# Substitutions at the interface of a minibinder with TsaE

The target is tRNA threonylcarbamoyladenosine biosynthesis protein TsaE from Alphaproteobacteria.

Target sequence: MTKPPLPIPPDVSAKPPPRPSVEPPVRSPFSCTLSSAEDTTGLAQRIAQQLHPGDCLLLEGPIGAGKTHFSRSLIQSLMDSPEDVPSPTFTLVQTYDVSAGELWHADLYRLSSLDEIEELGLIDAFDDAICLIEWPDRLAELTPPQALHLTLALDPSDEDARQLTLTWSDPRWQSLLDAIGPKIAGEIPHD

Starting binder sequence: DRRERIRERLLEFLERLEEFFEERGHKDNVEYVRKFREELEEAEENGEDFEDFIEDKMRKLVIKLARNSNREDRRVIFRLQREFIREIDRD

The predicted pose of the binder on its target:
Amino acid sequence: MTKPPLPIPPDVSAKPPPRPSVEPPVRSPFSCTLSSAEDTTGLAQRIAQQLHPGDCLLLEGPIGAGKTHFSRSLIQSLMDSPEDVPSPTFTLVQTYDVSAGELWHADLYRLSSLDEIEELGLIDAFDDAICLIEWPDRLAELTPPQALHLTLALDPSDEDARQLTLTWSDPRWQSLLDAIGPKIAGEIPHD
Amino acid sequence: DRRERIRERLLEFLERLEEFFEERGHKDNVEYVRKFREELEEAEENGEDFEDFIEDKMRKLVIKLARNSNREDRRVIFRLQREFIREIDRD
């Protein structure tokens, strides 16, 4: 006595595909503008949510380009109770136990020799921890080949803006950037 | 005034390192910390620039302690160092 089931509506043929959610994957190198420090913070927070031990970010750019602000924002977003994150310029490394695991924040500007990197245990940390490395050209041949390069540059036309370039070769980073979605440069994602 | 506050925080950092290594029975690292204190006092008596001393010698001490430590103990060394830096950055 039940009414015969309707034929399946032309489900796939009648429904428009979901929009706008599917954009092409970002490609290396990827460039965009961060319009404000808040955009830098938002990017740091979105990247942080996808990090796990073994991930290494190499933060490049001149003094004042926002490397430490990015690092601080990222680290604070992973803390249960945000604390001040001091610059590691004089200490070379500072470590944190965050929700994603162990995190190493390094500033290699004052590095005296590559032996110091090994003696501090940073080489092992590339395999076992999340690493944020400022002034990474000092790593020279010790540079992890799987790292994400994040270059910040000042925007001469806008004091509040920064030019961002992301460069990678490891498909891990393609997966991460796909997971954070189309708003790499802009809006904080809604939950 | 600022110099004296930084000096007090440095001595506190060294004391926490020494206590940590004493509890671990790590006699070599205890001796390195004690030797650093002696070097600090000698540098002050000789009128050496305090900031130059800290910038150069503290980093070398921390690297030496880390080289002689396992991974778990290095985490403590770096945590104590971060706390010291945070304390002196507050003003």
């Amino acid at each position: 006595m039940t009414k015969p089931p309707l034929p399946i509506p032309p489900d796939v043929s009648a429904k428009p595909p979901p929009r706008p959610s599917v954009e092409p994957p970002v490609r290396s190198p990827f460039s965009c503008t961060l319009s404000s420090a808040e955009d830098t913070t938002g990017l740091a927070q979105r990247i942080a949510q996808q990090l796990h031990p073994g991930d290494c970010l190499l933060l490049e750019g001149p003094i004042g380009a926002g490397k430490t602000h990015f690092s601080r924002s990222l680290i604070q977003s992973l803390m249960d109770s945000p604390e001040d994150v001091p610059s590691p310029t004089f200490t070379l490394v500072q470590t944190y136990d965050v929700s994603a695991g162990e995190l190493w924040h390094a500033d290699l500007y004052r590095l005296s020799s590559l032996d110091e990197i090994e003696e501090l245990g940073l080489i092992d940390a590339f395999d076992d921890a999340i690493c944020l490395i400022e002034w990474p050209d000092r790593l020279a041949e010790l540079t992890p080949p799987q790292a994400l390069h994040l270059t910040l540059a000042l925007d001469p036309s806008d004091e509040d803006a920064r030019q961002l370039t992301l460069t990678w070769s490891d498909p891990r980073w393609q997966s991460l950037l796909d997971a954070i979605g189309p708003k790499i440069a802009g809006e904080i994602p809604h939950d | 005034d600022r110099r004296e506050r930084i000096r007090e925080r440095l001595l506190e950092f060294l004391e926490r390192l020494e206590e940590f290594f004493e509890e671990r029975g790590h006699k070599d690292n205890v001796e390195y910390v004690r030797k650093f204190r002696e070097e600090l006092e000698e540098a002050e008596e000789n009128g050496e620039d305090f900031e130059d001393f800290i910038e150069d010698k503290m980093r070398k001490l921390v690297i030496k302690l880390a080289r002689n430590s396992n991974r778990e103990d290095r985490r403590v060394i770096f945590r104590l160092q971060r706390e010291f830096i945070r304390e002196i950055d507050r003003d």

All structures and outcomes below are computed predictions, and none has been tested experimentally.

## Binder helix 4

In round 1, grafting F78Y onto the starting design leaves its predicted grip on the target about the same. Binder Phe78 sits against target Val93, Thr95, Trp104 and Leu120, a largely hydrophobic patch. Tyrosine keeps all but Val93 and hydrogen-bonds to the Leu120 backbone, while binder Ala66 loses contact with Leu120. The new bond may offset the lost packing. The starting design remains the current lead.

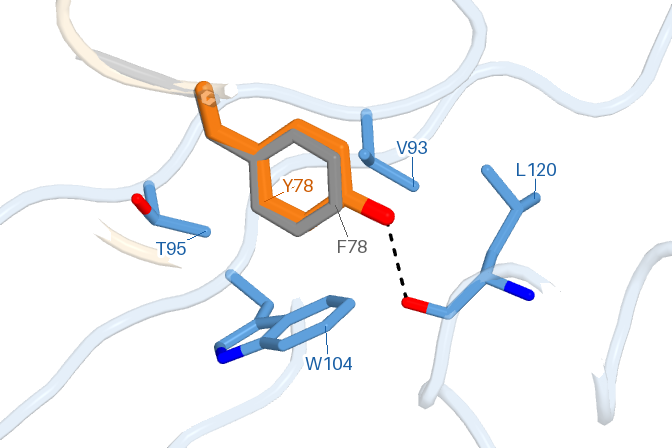
F78Y beside target Val93, Thr95, Trp104 and Leu120, with the old side chain gray, the new one orange and target residues blue. Only one of the repeated predictions is pictured each time, with dashes for its possible hydrogen bonds; a bond that most other predictions lack is treated as absent in the text.

In round 2, modeling suggests that with Q81T the binder roughly retains its affinity. Binder Gln81 rests on target Thr91 and hydrogen-bonds to the backbone of target Val93. The shorter threonine keeps only the Thr91 contact, which suggests that the bond adds little. The substitution is not kept.

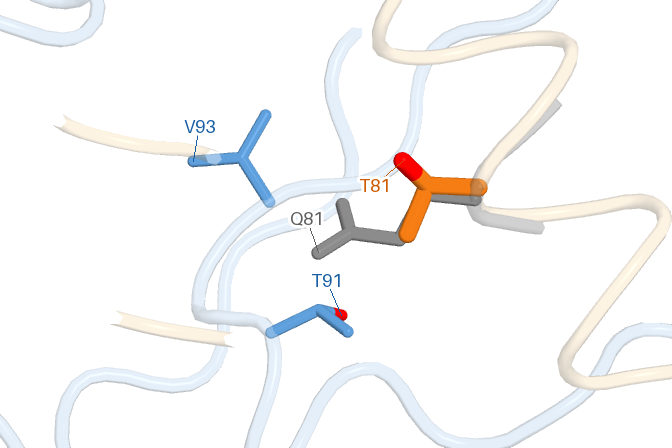
Q81T with target Thr91 and Val93.

Round 3 compares the current lead with its R71N variant, and neither is predicted to be the better binder. Binder Arg71 forms a salt bridge with target Asp128, whereas the neutral asparagine only grazes target Asp124. Binder Arg74 meanwhile settles against target Leu120 and Gly121, possibly compensating. Arg71 stays.

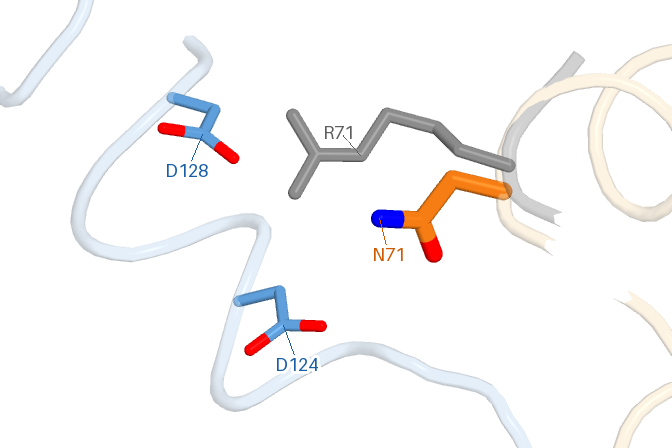
R71N with target Asp124 and Asp128.

According to the prediction for round 4, F78W makes the binder far worse at holding the target. The larger ring keeps target Thr95 and Leu120 but loses Val93 and Trp104. Packing of binder Ala66 on target Leu120 and of binder Arg75 on target Glu102 also disappears, although new contacts form with target Phe90. Since tyrosine gives up the Val93 and Ala66 contacts without evident cost, a poor fit against Trp104 is a likelier cause. Phe78 stays.

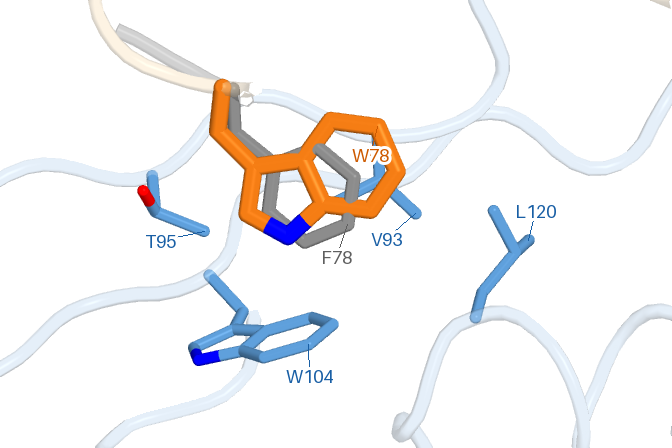
F78W with target Val93, Thr95, Trp104 and Leu120.

The D89E change in round 5 seems to help predicted binding. Binder Asp89 scarcely reaches Pro86 in a target loop. Glutamate lies against that proline and hydrogen-bonds to the backbone of target Ser87, and binder Arg86 also gains contact with Pro86. The charge is unchanged, so the benefit plausibly comes from extra reach. This variant becomes the current lead.

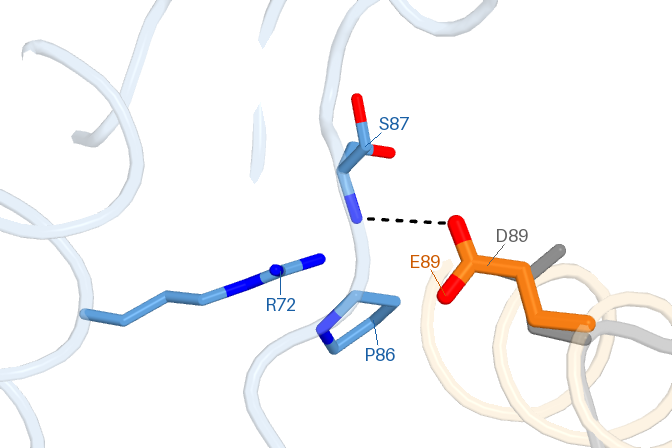
D89E with target Arg72, Pro86 and Ser87.

## The face formed by binder helices 3 and 4

In silico, round 6's combination of R67Q, R74Y and R82N should lower affinity sharply. In the current lead, binder Arg67 pairs with target Glu119, and binder Arg74 brushes target Leu120. Binder Arg82 lies against target Pro86 and Tyr96 and hydrogen-bonds to the Thr95 backbone. The variant cannot be placed reliably on the target, so its contacts are unknown. Removing three arginines facing an acidic surface may be costly, but no single substitution can be blamed. None is kept.

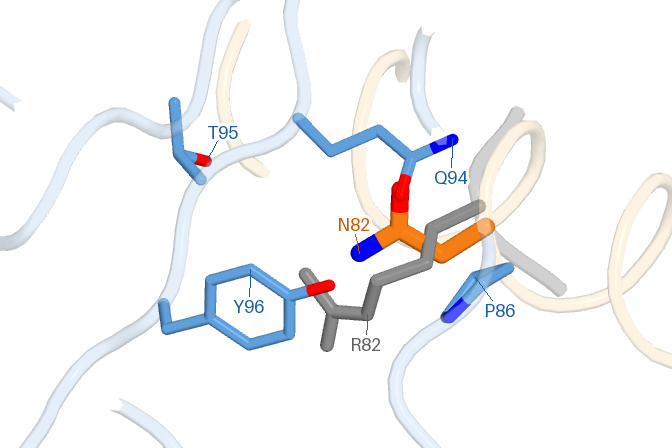
R82N with target Pro86, Gln94, Thr95 and Tyr96.

In round 7, grafting V62I, R75A and E89Q onto the current lead loosens its predicted grip. Binder Val62 only skims target Leu120, and isoleucine finds no stable partner. Alanine removes the salt bridge from binder Arg75 to target Glu102. Binder Gln89 loses the bond to target Ser87 and most of the contact with target Pro86, which binder Arg86 also leaves. These losses may together outweigh a new salt bridge from binder Glu55 to target Arg110. The set is discarded.

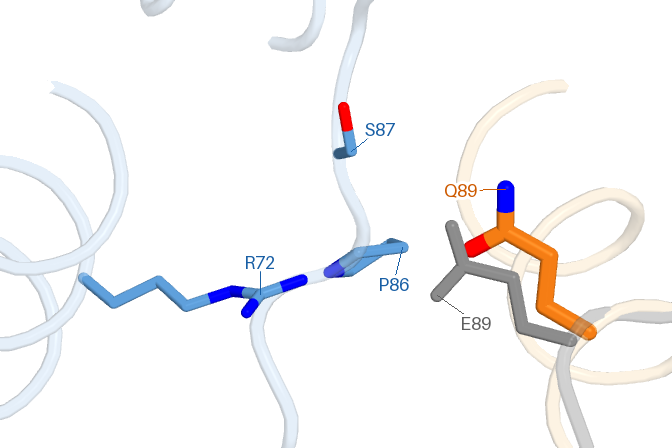
E89Q with target Arg72, Pro86 and Ser87.

In round 8, modeling suggests that with I63F the binder loses a great deal of affinity. Binder Ile63, on helix 3, fits against target Glu116, Glu119 and Leu120. Phenylalanine exchanges Glu119 for target Leu92, and binder Ala66 parts from Leu120, while binder Glu55 pairs with target Arg110. The ring may be too bulky for close packing against this target helix. Ile63 stays.

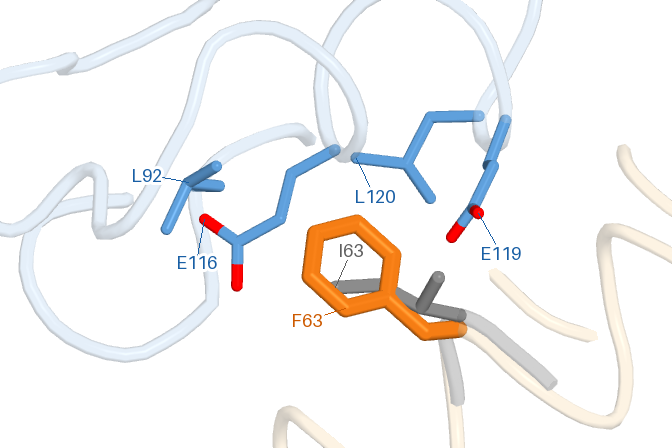
I63F with target Leu92, Glu116, Glu119 and Leu120.

Between the current lead and the R86V variant of round 9, neither is clearly the better binder in the model. Valine touches target Asp84 and Pro86 just as binder Arg86 does, so a small nonpolar side chain appears sufficient for this loop. However, binder Glu89 loses its hydrogen bond to target Ser87. The current lead is unchanged.

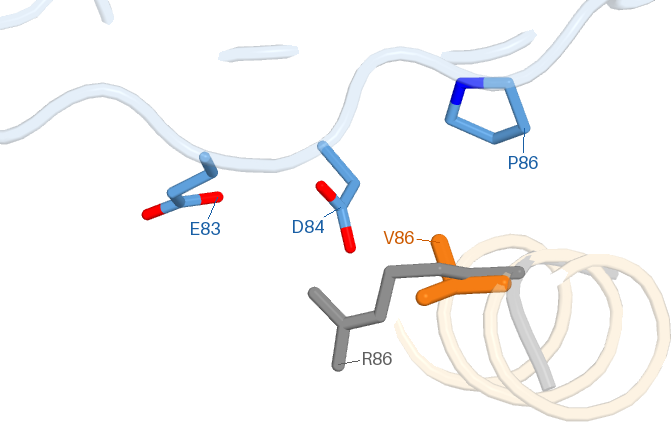
R86V with target Glu83, Asp84 and Pro86.

According to the prediction for round 10, E55K, R71F and F78Y together make the binder far worse at holding the target. Binder Lys55 keeps the contact with target Phe90 but reverses the charge. Binder Phe71 rests on target Glu102, giving up arginine's salt bridges to Glu102 and Asp128. Binder Tyr78 shifts contacts as in round 1. Because F78Y and the loss of Arg71 were each tolerated in the starting design, suspicion falls on the charge reversal, a nonpolar ring among acids, or the combination. None is kept.

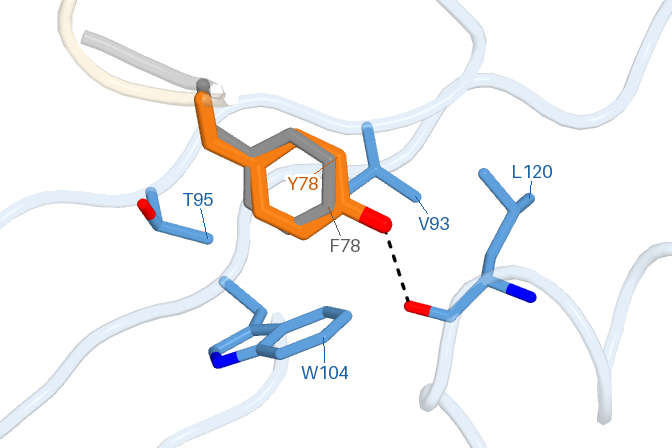
F78Y, made alongside E55K and R71F, with target Val93, Thr95, Trp104 and Leu120.

In round 11, the F78Y change alone seems to do essentially nothing to predicted binding. Tyrosine now keeps all of phenylalanine's partners, including target Val93, and adds the bond to the target Leu120 backbone. Binder Ala66 again loses Leu120. F78Y by itself therefore cannot account for round 10. The current lead retains Phe78.

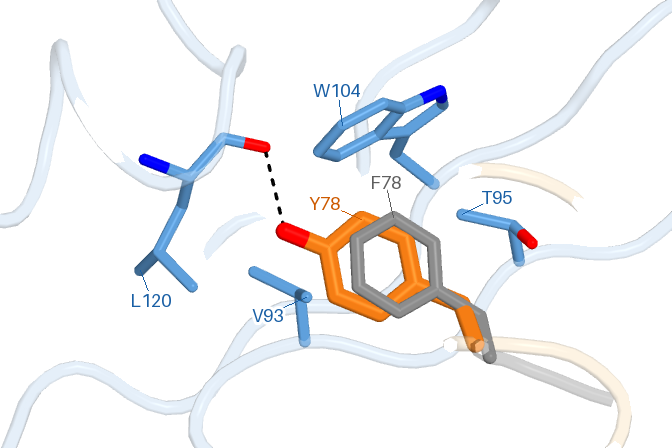
F78Y alone, with target Val93, Thr95, Trp104 and Leu120.

## The target segment from Glu83 to Thr95

In silico, R59Y, R74K and E89L, combined in round 12, should raise affinity. Binder Tyr59 gives up arginine's salt bridge to target Glu116, keeps target Leu92 and adds packing against target Arg110. Binder Lys74 lies against target Leu120 and Gly121, where arginine made only glancing contact. Binder Leu89 loses glutamate's hold on target Pro86 and Ser87.

Elsewhere, binder Glu55 gains a backbone hydrogen bond with target Arg110, and binder Ile63 reaches target Leu92. Binder Arg71 shifts its packing from target Asp128 to Trp104, and binder Arg86 leaves target Asp84. Better packing around the target's leucines may outweigh the lost polar bonds, though no substitution can be credited alone. All three enter the current lead.

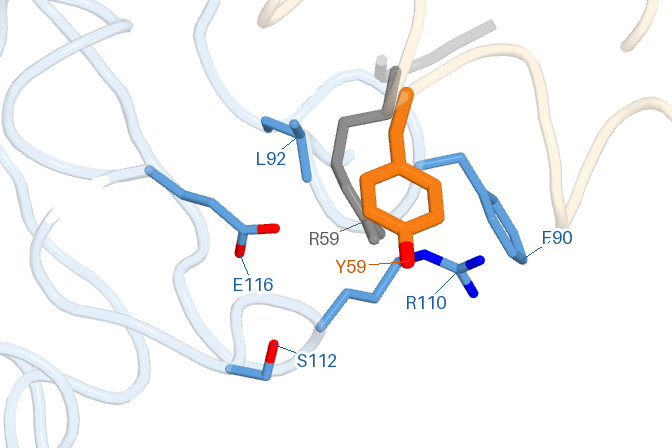
R59Y with target Phe90, Leu92, Arg110, Ser112 and Glu116.

In round 13, grafting V62R onto the current lead loosens its modeled grip. Where binder Val62 hardly meets target Leu120, arginine reaches target Thr91 and hydrogen-bonds to the Phe90 backbone. Binder Glu55 and Tyr59 gain polar contacts with target Arg110 and Ser112, respectively. However, Glu55 leaves Phe90, and binder Ile63 loses target Leu92 and Glu119. The long side chain appears to add polar bonds at the expense of more useful packing. Val62 stays.

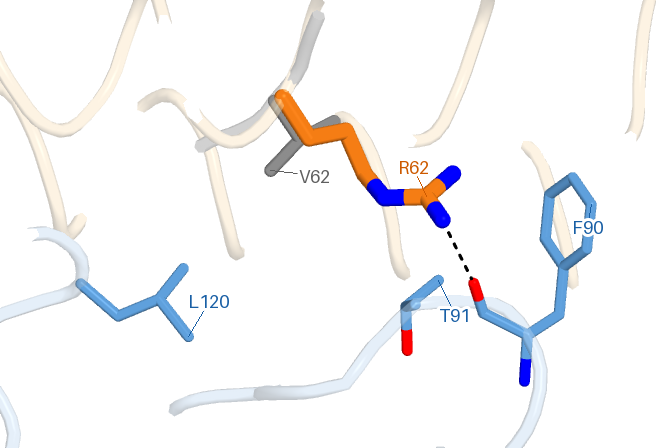
V62R with target Phe90, Thr91 and Leu120.

In round 14, modeling suggests that with F78I the binder loses affinity. Isoleucine keeps target Val93, Thr95 and Trp104 and adds Gln94, but no longer reaches Leu120. The contacts gained in round 12 by binder Glu55, Ile63 and Arg71 vanish, although binder Lys74 bonds to the backbone of target Glu119. Of the residues tried here, only phenylalanine and tyrosine span both Trp104 and Leu120, which may explain their advantage. Phe78 stays.

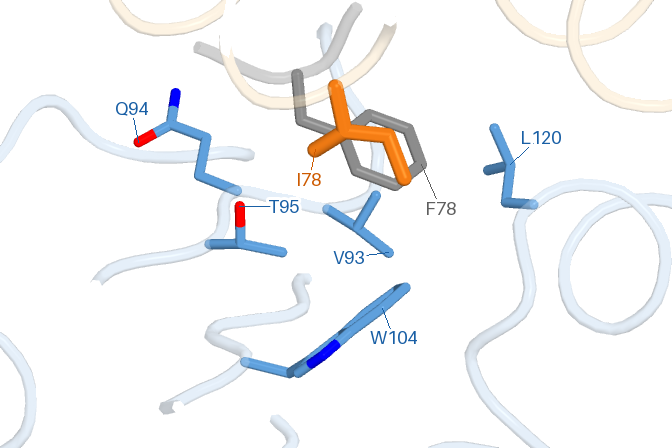
F78I with target Val93, Gln94, Thr95, Trp104 and Leu120.

Of the current lead and its R86V variant in round 15, the better predicted binder is the variant. Binder Arg86 here forms a salt bridge with target Glu83 and touches Pro86. Valine gives up the bridge, keeps Pro86 and restores packing against target Asp84. In round 9 that packing was already present and there was a Glu89 hydrogen bond to lose, which may explain the different outcome. R86V is kept.

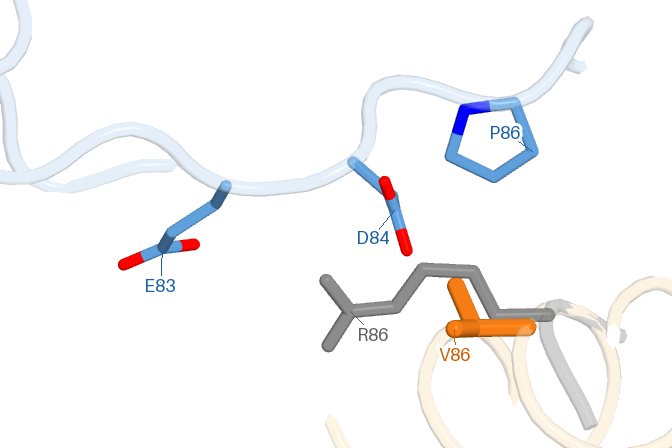
R86V in the binder carrying Leu89, with target Glu83, Asp84 and Pro86.

## The whole interface

The best design carries R59Y, R74K, R86V and D89L relative to the start. It is predicted to bind far better, with a confidently modeled interface.

Final binder sequence: DRRERIRERLLEFLERLEEFFEERGHKDNVEYVRKFREELEEAEENGEDFEDFIEDKMYKLVIKLARNSNREDKRVIFRLQREFIVEILRD

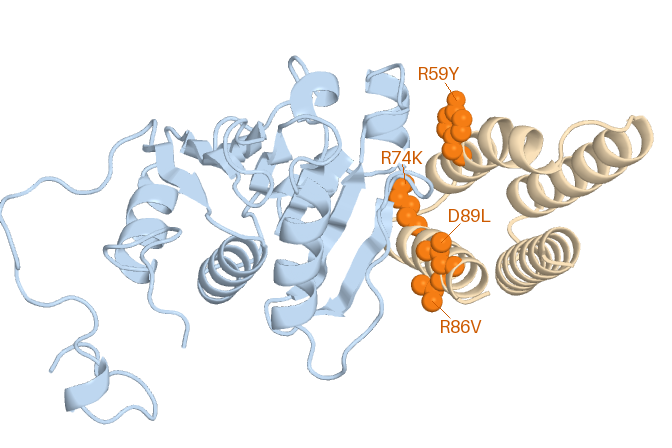
The final complex, with the target pale blue, the binder pale orange and side chains that differ from the start as orange spheres.

The predictions favor close packing around target Leu92, Trp104 and Leu120. Binder position 78 does best with phenylalanine or tyrosine, and position 63 with isoleucine rather than phenylalanine. Binder Tyr59 and Lys74 extend this packing, although their benefit is seen only together with Leu89. Binder Ile54, Glu55, Met58 and Ile85 cover target Phe90, and in this setting a compact Val86 suits the target loop at Asp84 and Pro86.

Around this core, the favored design keeps binder Arg71, Arg75 and Arg82 paired with acidic target residues, though none is shown to be individually essential. Binder position 71 tolerates asparagine, and position 81 threonine, in the starting design. The predictions disfavor tryptophan or isoleucine at 78, phenylalanine at 63, arginine at 62, and the joint replacement tried at 67, 74 and 82. Extra hydrogen bonds appear to offer little when they displace core packing.